The target is a Rad52/22 double-strand break repair protein from Actinomycetota, possibly a single domain of it.

Target sequence: MRQLFELSRKFPKEWIKKAPKGKFGNYVPHPVITQRLLEVCGPFNWEVVELIRQESSGSVVGCFGKLTVEIDGKPVTVTSIGDVEHDQKNDGSNAKHAESDAFKRCAMKLGLGLHLWAGDEYYLDKQLEKKRQEKKINLQSA

Starting antibody Fv, with each chain numbered sequentially: VH: EVQLVESGGGLVKPGGSLKLSCTASGFTFNLYGMSWVRQTPEKRLEWVAFIVFDGSFQYYPDTVKGRFTISRDNAENTLYLQMSSLKSEDTAIYYCARQRNSAFDYWGLGTTLTVSS VL: DIQMTQSPSSLSASLGGRVTITCKASQDIEGFLAWYQHKPGKGPRLLIHYADELQPGIPSRFSGSGSGRDYSFSISNLEPEDVATYYCLQTEYPYSFGAGTKLELK

Here is the predicted structure of the unmutated complex.
């Protein structure tokens, strides 16, 4: 549980990138996510399980990724699908972008940068707020 | 064992420049974010710079932003702090620190910078 | 930026006794607080992170507690090696330290 709070700790505003014009939200760069995982969980396992190709052209359009971290001494595995936002007309470049997107989405399932992708009332944000309120009540009643 | 050894401190005139180094050993340096933290003559501790594990992102407080540059050479297990436009307020012992779990879990012994006319 | 108010600035206590140091943040820091011991000629030593988690190898006579803006650090069964200056650190960005508490033995 405490590792989940540390994973969800906010990032410096200077590291948060604005979404392109006409799109929602802000995002956190890949090296910053990696830093947070290393800092809180130590070395982790990242696996590209499968590249997703468009049947008609054979072009890479996505990635199925698997992230395993250690939480409270136990392995925790999350999976996600990332996509290619802008076709680079090169399978290697598209695979790299799709992998990065899959990684970010896996990290989001662990709470990294989740507040940048979801509204104030998202489930994880509610759990974190509940824990903060419980700590305030215990301090006041001691 | 984890060791952090700072060097490069000295006496510098106001407006001058100096580069500090910190050599790391006993751990896998390129897996850790690193910081510089200083202790003033008044015994206050002040964080002055942070750099992520691969060197791609840095963060500074407003007091040193634009004057200080943190960098790292992961092949040489070395952290750097380039300081310029030095002021008397920059006089301090400068510590190299490793970041873990949002805190600084290992520190060096420090190197002293004196900025004086 | 988050300001940390640490008190007292100095303490004098007897061997075997107990002391308590407090830090108050200018805003809710959600438990992102560490405690450090600093002795002259050495680098600071991390004792506690995330308000109440004792670092490996640190004696259990050191403890921390608190939430929100209000945090406490205690040493029980004081020993001569505990003579030092103690600092809190809030670990939201940008980092900021309390002013320190100098502990002396009578």
């Amino acid at each position: 549980m405490r590792q989940l709070f540390e994973l969800s700790r906010k990032f410096p505003k200077e590291w948060i990138k604005k979404a392109p014009k006409g799109k929602f939200g802000n995002y956190v760069p890949h090296p910053v996510i990696t830093q947070r995982l290393l800092e809180v969980c130590g070395p982790f396992n990242w696996e590209v399980v499968e590249l997703i190709r468009q049947e008609s052209s054979g072009s890479v359009v996505g990635c199925f990724g698997k992230l395993t971290v250690e939480i409270d001494g136990k392995p925790v595995t999350v999976t996600s699908i990332g996509d290619v936002e802008h076709d680079q007309k090169n399978d290697g470049s598209n695979a790299k972008h799709a992998e990065s997107d899959a990684f970010k989405r896996c990290a989001m399932k662990l709470g990294l940068g989740l507040h940048l992708w979801a509204g104030d009332e998202y489930y994880l944000d509610k759990q974190l707020e509940k824990k903060r309120q419980e700590k305030k009540i215990n301090l006041q009643s001691a | 064992e984890v060791q952090l050894v700072e060097s490069g401190g000295g006496l510098v005139k106001p407006g001058g420049s100096l580069k500090l180094s910190c050599t790391a050993s006993g751990f896998t340096f390129n897996l850790y974010g690193m910081s510089w933290v200083r202790q003033t003559p008044e015994k206050r501790l002040e964080w002055v710079a942070f750099i992520v594990f691969d060197g791609s992102f840095q963060y500074y407080p407003d007091t040193v932003k634009g004057r200080f540059t943190i960098s790292r050479d992961n092949a040489e297990n070395t952290l750097y702090l380039q300081m310029s436009s030095l002021k008397s307020e920059d006089t301090a012992i400068y510590y190299c620190a490793r970041q873990r779990n949002s805190a600084f879990d290992y520190w060096g012994l420090g190197t002293t910078l004196t900025v004086s006319s | 930026d988050i300001q940390m108010t640490q008190s007292p600035s100095s303490l004098s206590a007897s061997l075997g006794g107990r002391v308590t140091i407090t830090c108050k943040a200018s805003q809710d820091i959600e438990g992102f607080l560490a405690w450090y011991q600093h002795k002259p000629g050495k680098g600071p030593r991390l004792l506690i992170h995330y308000a109440d988690e004792l670092q490996p190898g640190i004696p259990s006579r050191f403890s921390g507690s608190g939430s929100g803006r209000d945090y406490s650090f205690s040493i029980s069964n004081l020993e001569p090696e505990d003579v030092a200056t103690y600092y809190c650190l809030q670990t939201e960005y940008p980092y900021s330290f309390g002013a320190g508490t100098k502990l002396e033995l009578k």

All structures and binding changes described here come from a computational model that evaluates predicted interfaces, and none has been measured.

The first mutant carries heavy-chain F57M and is predicted to bind much worse than the starting design. In CDR-H2, the original phenylalanine packs against the target's W15, K17, P29, P31 and V32. Methionine is also hydrophobic, but it is narrow and flexible, and may cover this broad patch less well than a flat ring. The mutant has no reliable pose, so that explanation remains a guess. The edit is set aside.

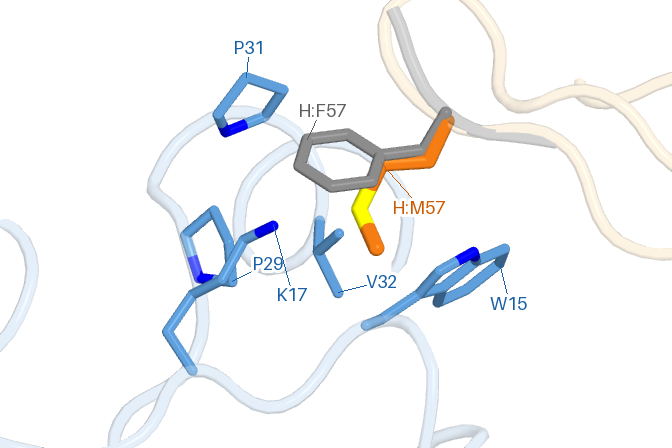
Heavy-chain F57M, laid onto the earlier design's pose, is shown with target W15, K17, P29, P31 and V32, with the old side chain in gray, the new one in orange and target residues in blue. The close-ups each come from a single predicted structure, whose polar contacts are dashed; the description keeps to bonds found in a majority of the models.

Heavy-chain Q99R, also made on the starting design, is predicted to be severely damaging. This CDR-H3 glutamine packs against and hydrogen-bonds to E39, on a target helix. Arginine would seem a natural partner for glutamate, yet the model cannot place this mutant with confidence, leaving no new contacts to explain the result. The starting design stays.

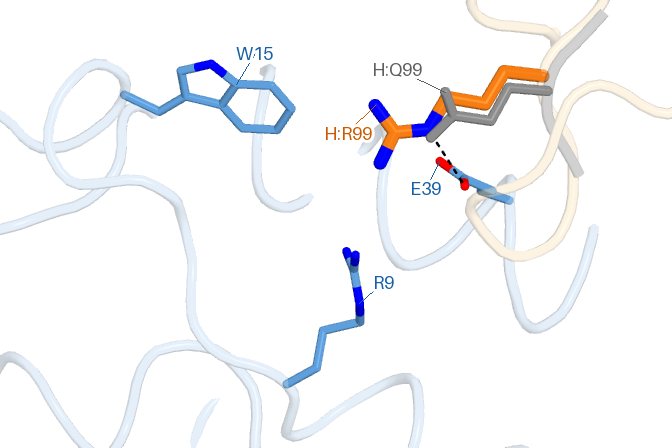
Heavy-chain Q99R is shown with target R9, W15 and E39.

The next mutant combines heavy-chain V52I, F57M, Q99R and N101R, and its predicted affinity is higher. In CDR-H2, heavy-chain I52 keeps the valine's contact with target Q35 and also reaches P31, while heavy-chain M57 retains only target K17 from the phenylalanine's patch. In CDR-H3, heavy-chain R99 forms a salt bridge with target E39. Heavy-chain R101 preserves the asparagine's backbone-to-backbone hydrogen bond with E39, and adds packing on target E6 and V40 and a salt bridge to E6.

Elsewhere, target R9 gains a hydrogen bond from heavy-chain S102 and a salt bridge with light-chain E92. Light-chain Y50 gains a backbone hydrogen bond with target R2, and heavy-chain Y59 loses target E14. Pairing arginines with the target's glutamates plausibly helps, but no edit can be credited individually. Two of these edits were predicted to be damaging alone, so their effect evidently depends on their neighbors. All four are carried forward in what is now the best design so far.

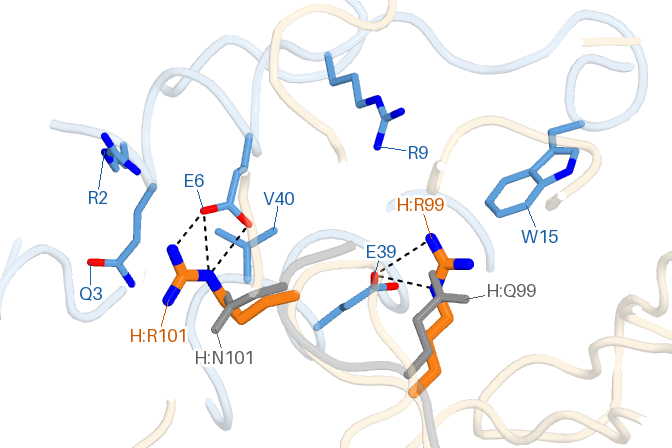
Heavy-chain N101R and Q99R are shown with target R2, Q3, E6, R9, W15, E39 and V40.

With heavy-chain L31Y added, predicted affinity is about the same. The CDR-H1 leucine only grazes target L38 and P43, whereas tyrosine packs on P43, in a loop. Heavy-chain R101 picks up target Q3 and heavy-chain S102 hydrogen-bonds to target E6, but heavy-chain M57 loses target K17. Extra bulk seems to fit at this edge without adding much, and the leucine stays.

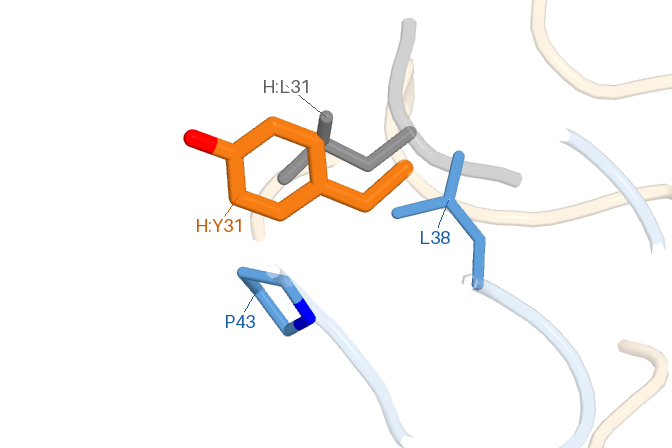
Heavy-chain L31Y is shown with target L38 and P43.

Heavy-chain R99N is predicted to be tolerated, with no real gain or loss. The short, neutral asparagine gives up the arginine's packing and salt bridge with target E39 and hardly reaches that residue. This suggests that the bridge contributes little overall, perhaps because burying charges costs about as much as pairing them returns. The best design so far keeps its arginine.

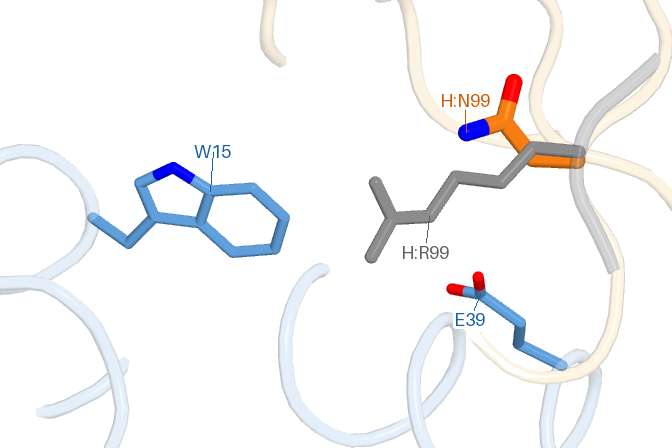
Heavy-chain R99N is shown with target W15 and E39.

A mutant with heavy-chain I52E, F53L and Y59H and light-chain E30D is predicted to bind far worse. Before the edits, heavy-chain I52 and F53 lie against the target helix running from P31 to L38, heavy-chain Y59 packs on target W15, and light-chain E30 just brushes target F5. No dependable pose emerges afterward. Putting a charge into a packed site and removing the adjacent aromatic ring are both plausible causes, but the effects cannot be separated. None of the edits is kept.

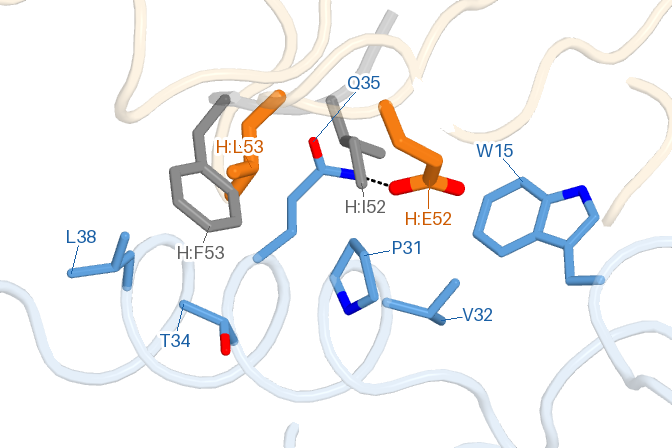
Heavy-chain F53L and I52E are shown with target W15, P31, V32, T34, Q35 and L38.

Heavy-chain F53W leaves predicted affinity essentially unchanged. Like phenylalanine, tryptophan packs on target T34, Q35 and L38 and keeps the backbone hydrogen bond with Q35. It trades packing on target P31 for a hydrogen bond to that residue's backbone. Nearby, heavy-chain I52 and M57 reach target W15 and heavy-chain L31 packs on target L38, while M57 lets go of K17. The helix face appears to accept either ring, and phenylalanine is retained.

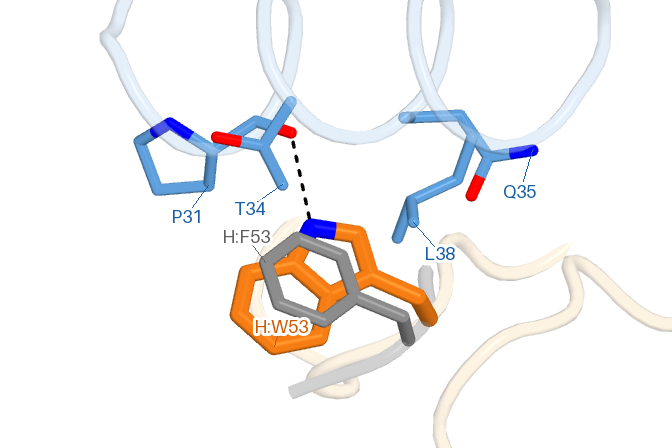
Heavy-chain F53W is shown with target P31, T34, Q35 and L38.

Heavy-chain I52T and Y59M, together with light-chain D52Y and Y93F, are predicted to bind about as well as the best design so far. Heavy-chain T52 keeps target Q35 and exchanges P31 for W15. Heavy-chain M59 extends the tyrosine's contact with target W15 to P12 and E14. In CDR-L2, light-chain Y52 packs on target R2 in place of a salt bridge, and in CDR-L3, light-chain F93 holds target P12 and W15 but loses E14.

Heavy-chain S102 also loses its backbone hydrogen bond with target E39, among other small rearrangements. Continued coverage of W15 may explain the tolerance, although gains and losses could be canceling. These edits are not carried forward.

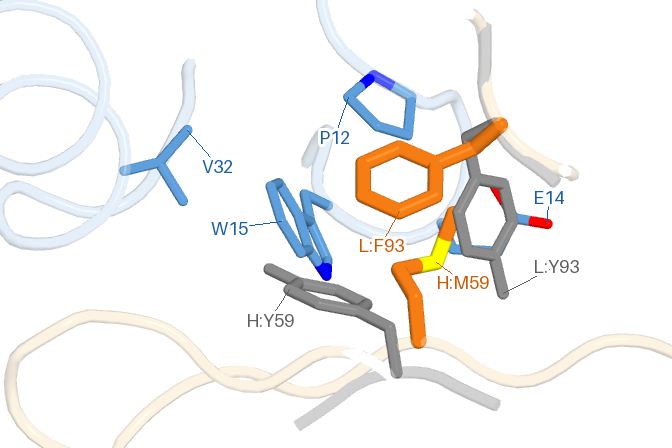
Light-chain Y93F and heavy-chain Y59M are shown with target P12, E14, W15 and V32.

Predicted affinity is much lower for the mutant combining heavy-chain L31F and S102E with light-chain F32Y and Y93L. The pose shifts, and heavy-chain F31 packs on target L38 and P43. Heavy-chain E102 forms a salt bridge with target R36, giving up the serine's hydrogen bonds with R9 and E39. In CDR-L1, light-chain Y32 keeps target R9 but loses F5 and E6, while light-chain L93 keeps W15 but loses P12 and E14.

Heavy-chain R101 also loses its backbone bond to target E39 and its packing on V40. The new salt bridge apparently cannot offset such widespread losses, though no single edit can be blamed. The mutant is dropped.

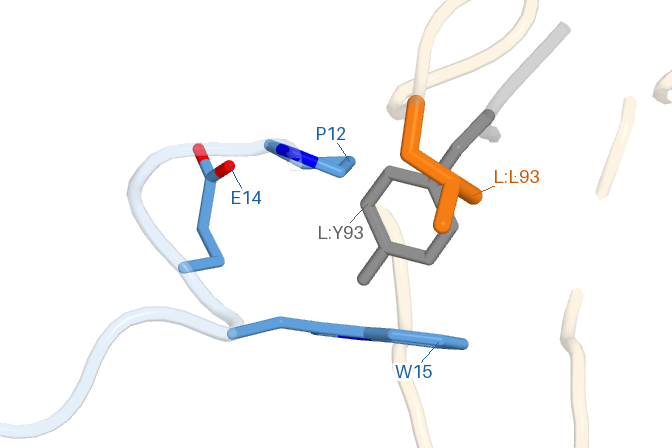
Light-chain Y93L is shown with target P12, E14 and W15.

On its own, heavy-chain S102Y is predicted to be damaging. Tyrosine packs on target E6 and V40 and hydrogen-bonds to R36 and the backbone of E6. However, the serine's bonds with target R9 and E39 disappear, and neighboring heavy-chain R101 no longer packs on E6. A large side chain here probably disturbs a CDR-H3 arrangement that a small one supports, even while making contacts of its own. Serine stays.

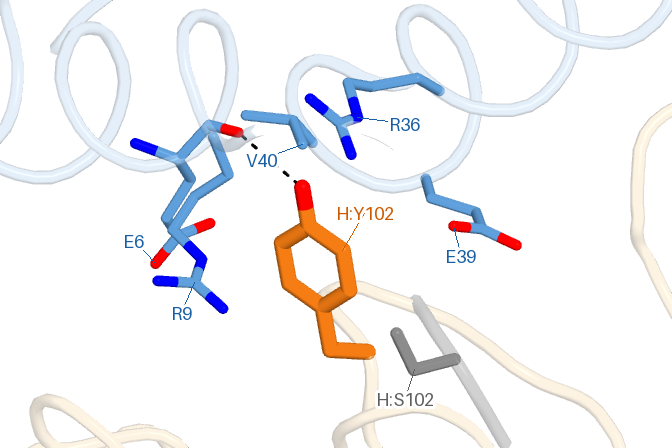
Heavy-chain S102Y is shown with target E6, R9, R36, E39 and V40.

The heavy-chain G33K mutant is predicted to bind far worse. This CDR-H1 glycine sits close to target Q35, making only marginal contact. A long, charged lysine may not fit there, or may disrupt a loop shape that needs glycine. Without a trustworthy pose these possibilities cannot be told apart, and the glycine is kept.

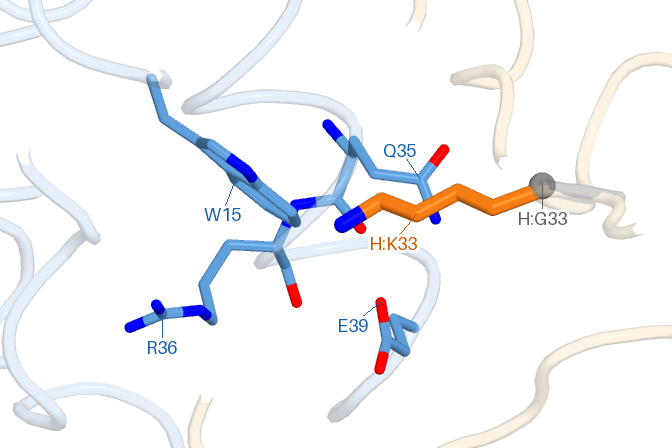
Heavy-chain G33K, laid onto the earlier design's pose, is shown with target W15, Q35, R36 and E39.

Combining heavy-chain M57D and R100N with light-chain Y50L and Y93K lowers predicted affinity sharply. Heavy-chain D57 turns packing on target K17 into a salt bridge, and heavy-chain N100, like the arginine before it, scarcely meets target E39. Light-chain L50 keeps its packing on target R2 and gains E6, but loses F5 and the backbone hydrogen bond with R2. Light-chain K93 makes no lasting contact where tyrosine covered target P12, E14 and W15.

Heavy-chain R101 again loses its backbone bond to target E39, along with its packing on E6 and V40. Removing the light-chain rings may be costly, but these edits are not tested separately. All are discarded.

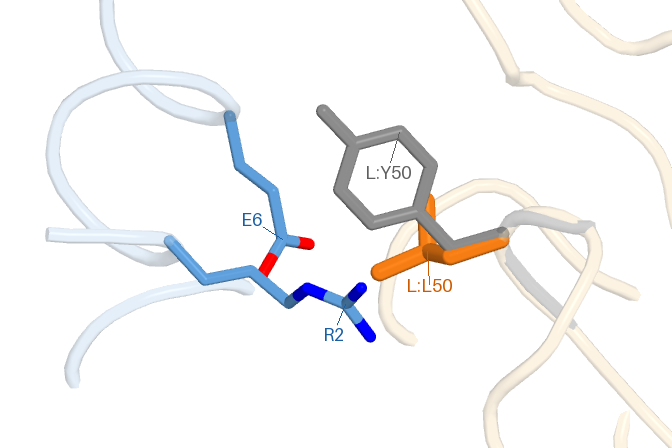
Light-chain Y50L is shown with target R2 and E6, with the old binder laid onto the new pose.

Heavy-chain F53M is predicted to be strongly damaging. Methionine still packs on target T34, Q35 and L38 and keeps the backbone hydrogen bond with Q35, but it loses P31. Heavy-chain S102 also loses its backbone bond with target E39, although an earlier mutant lost that without a predicted penalty. Since phenylalanine and tryptophan both engage P31 and fare alike, the likely requirement is a broad, rigid ring spanning this helix face. Phenylalanine remains.

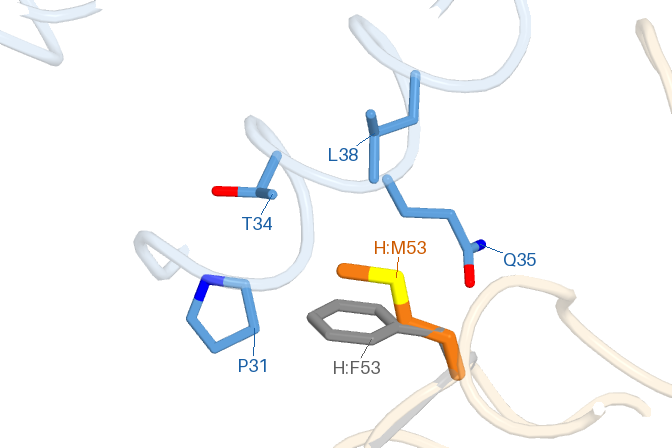
Heavy-chain F53M is shown with target P31, T34, Q35 and L38, with the old binder laid onto the new pose.

Light-chain Y95K is predicted to be advantageous. The CDR-L3 tyrosine makes only glancing contact with target W15, and lysine has no consistent target contact at all. Elsewhere, heavy-chain M57 gains packing on target P29 and light-chain Y50 on target E6. The effect may be indirect, through a small adjustment of the loops, but the contacts do not really explain it. The edit is kept.

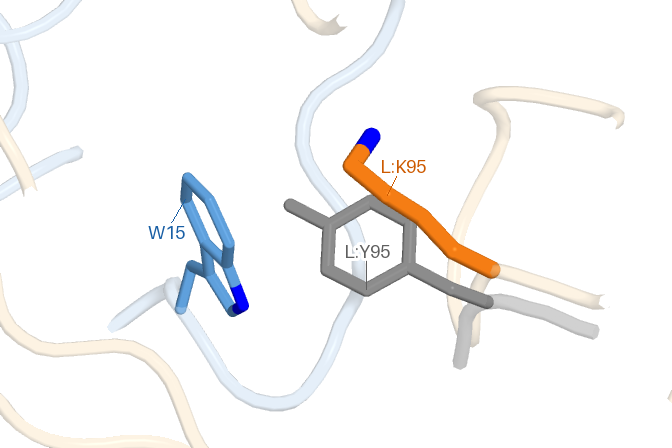
Light-chain Y95K is shown with target W15.

This mutant is the best design overall, carrying heavy-chain V52I, F57M, Q99R and N101R and light-chain Y95K. Its interface is modelled with confidence, and it is predicted to bind far better than the starting design.

Final sequence: VH: EVQLVESGGGLVKPGGSLKLSCTASGFTFNLYGMSWVRQTPEKRLEWVAFIIFDGSMQYYPDTVKGRFTISRDNAENTLYLQMSSLKSEDTAIYYCARRRRSAFDYWGLGTTLTVSS VL: DIQMTQSPSSLSASLGGRVTITCKASQDIEGFLAWYQHKPGKGPRLLIHYADELQPGIPSRFSGSGSGRDYSFSISNLEPEDVATYYCLQTEYPKSFGAGTKLELK

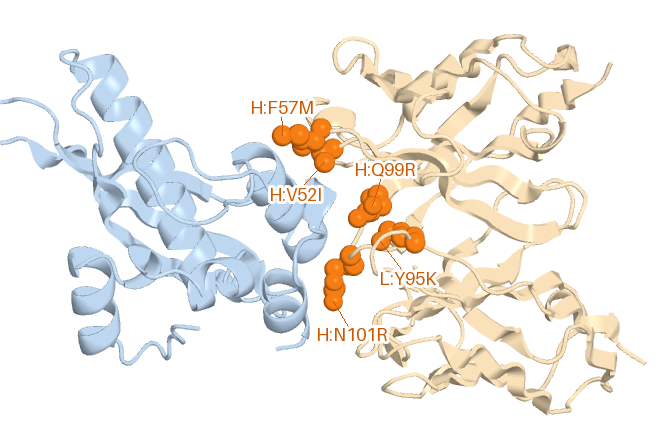
The whole final complex is shown with the target in pale blue, the binder in pale orange and the side chains that differ from the start as orange spheres.

Against this target, the predictions favor an aromatic ring at heavy-chain 53, lying across the target's P31, T34, Q35 and L38, with a compact, uncharged neighbor at heavy-chain 52. In CDR-H3 they favor a small serine at 102, bonding to target R9 and E39. The best design places arginine at heavy-chain 101, between target E6 and E39, although that edit is never tested alone. The charge at heavy-chain 99 appears dispensable in the improved background.

The better-predicted designs also keep aromatic residues at light-chain 32 and 50, against target R2, F5, E6 and R9, and at light-chain 93, against P12 and W15. That evidence comes from combined edits and is less certain. Acidic light-chain E53 and E92 pair with target R2 and R9, and lysine is favored over tyrosine at light-chain 95 for reasons that remain unclear.

The predictions argue against lysine at heavy-chain 33, bulk at heavy-chain 102 and loss of the ring at heavy-chain 53. They also caution against adding heavy-chain F57M or Q99R alone to the starting design, and against assuming that a new salt bridge will make up for lost packing and backbone hydrogen bonds.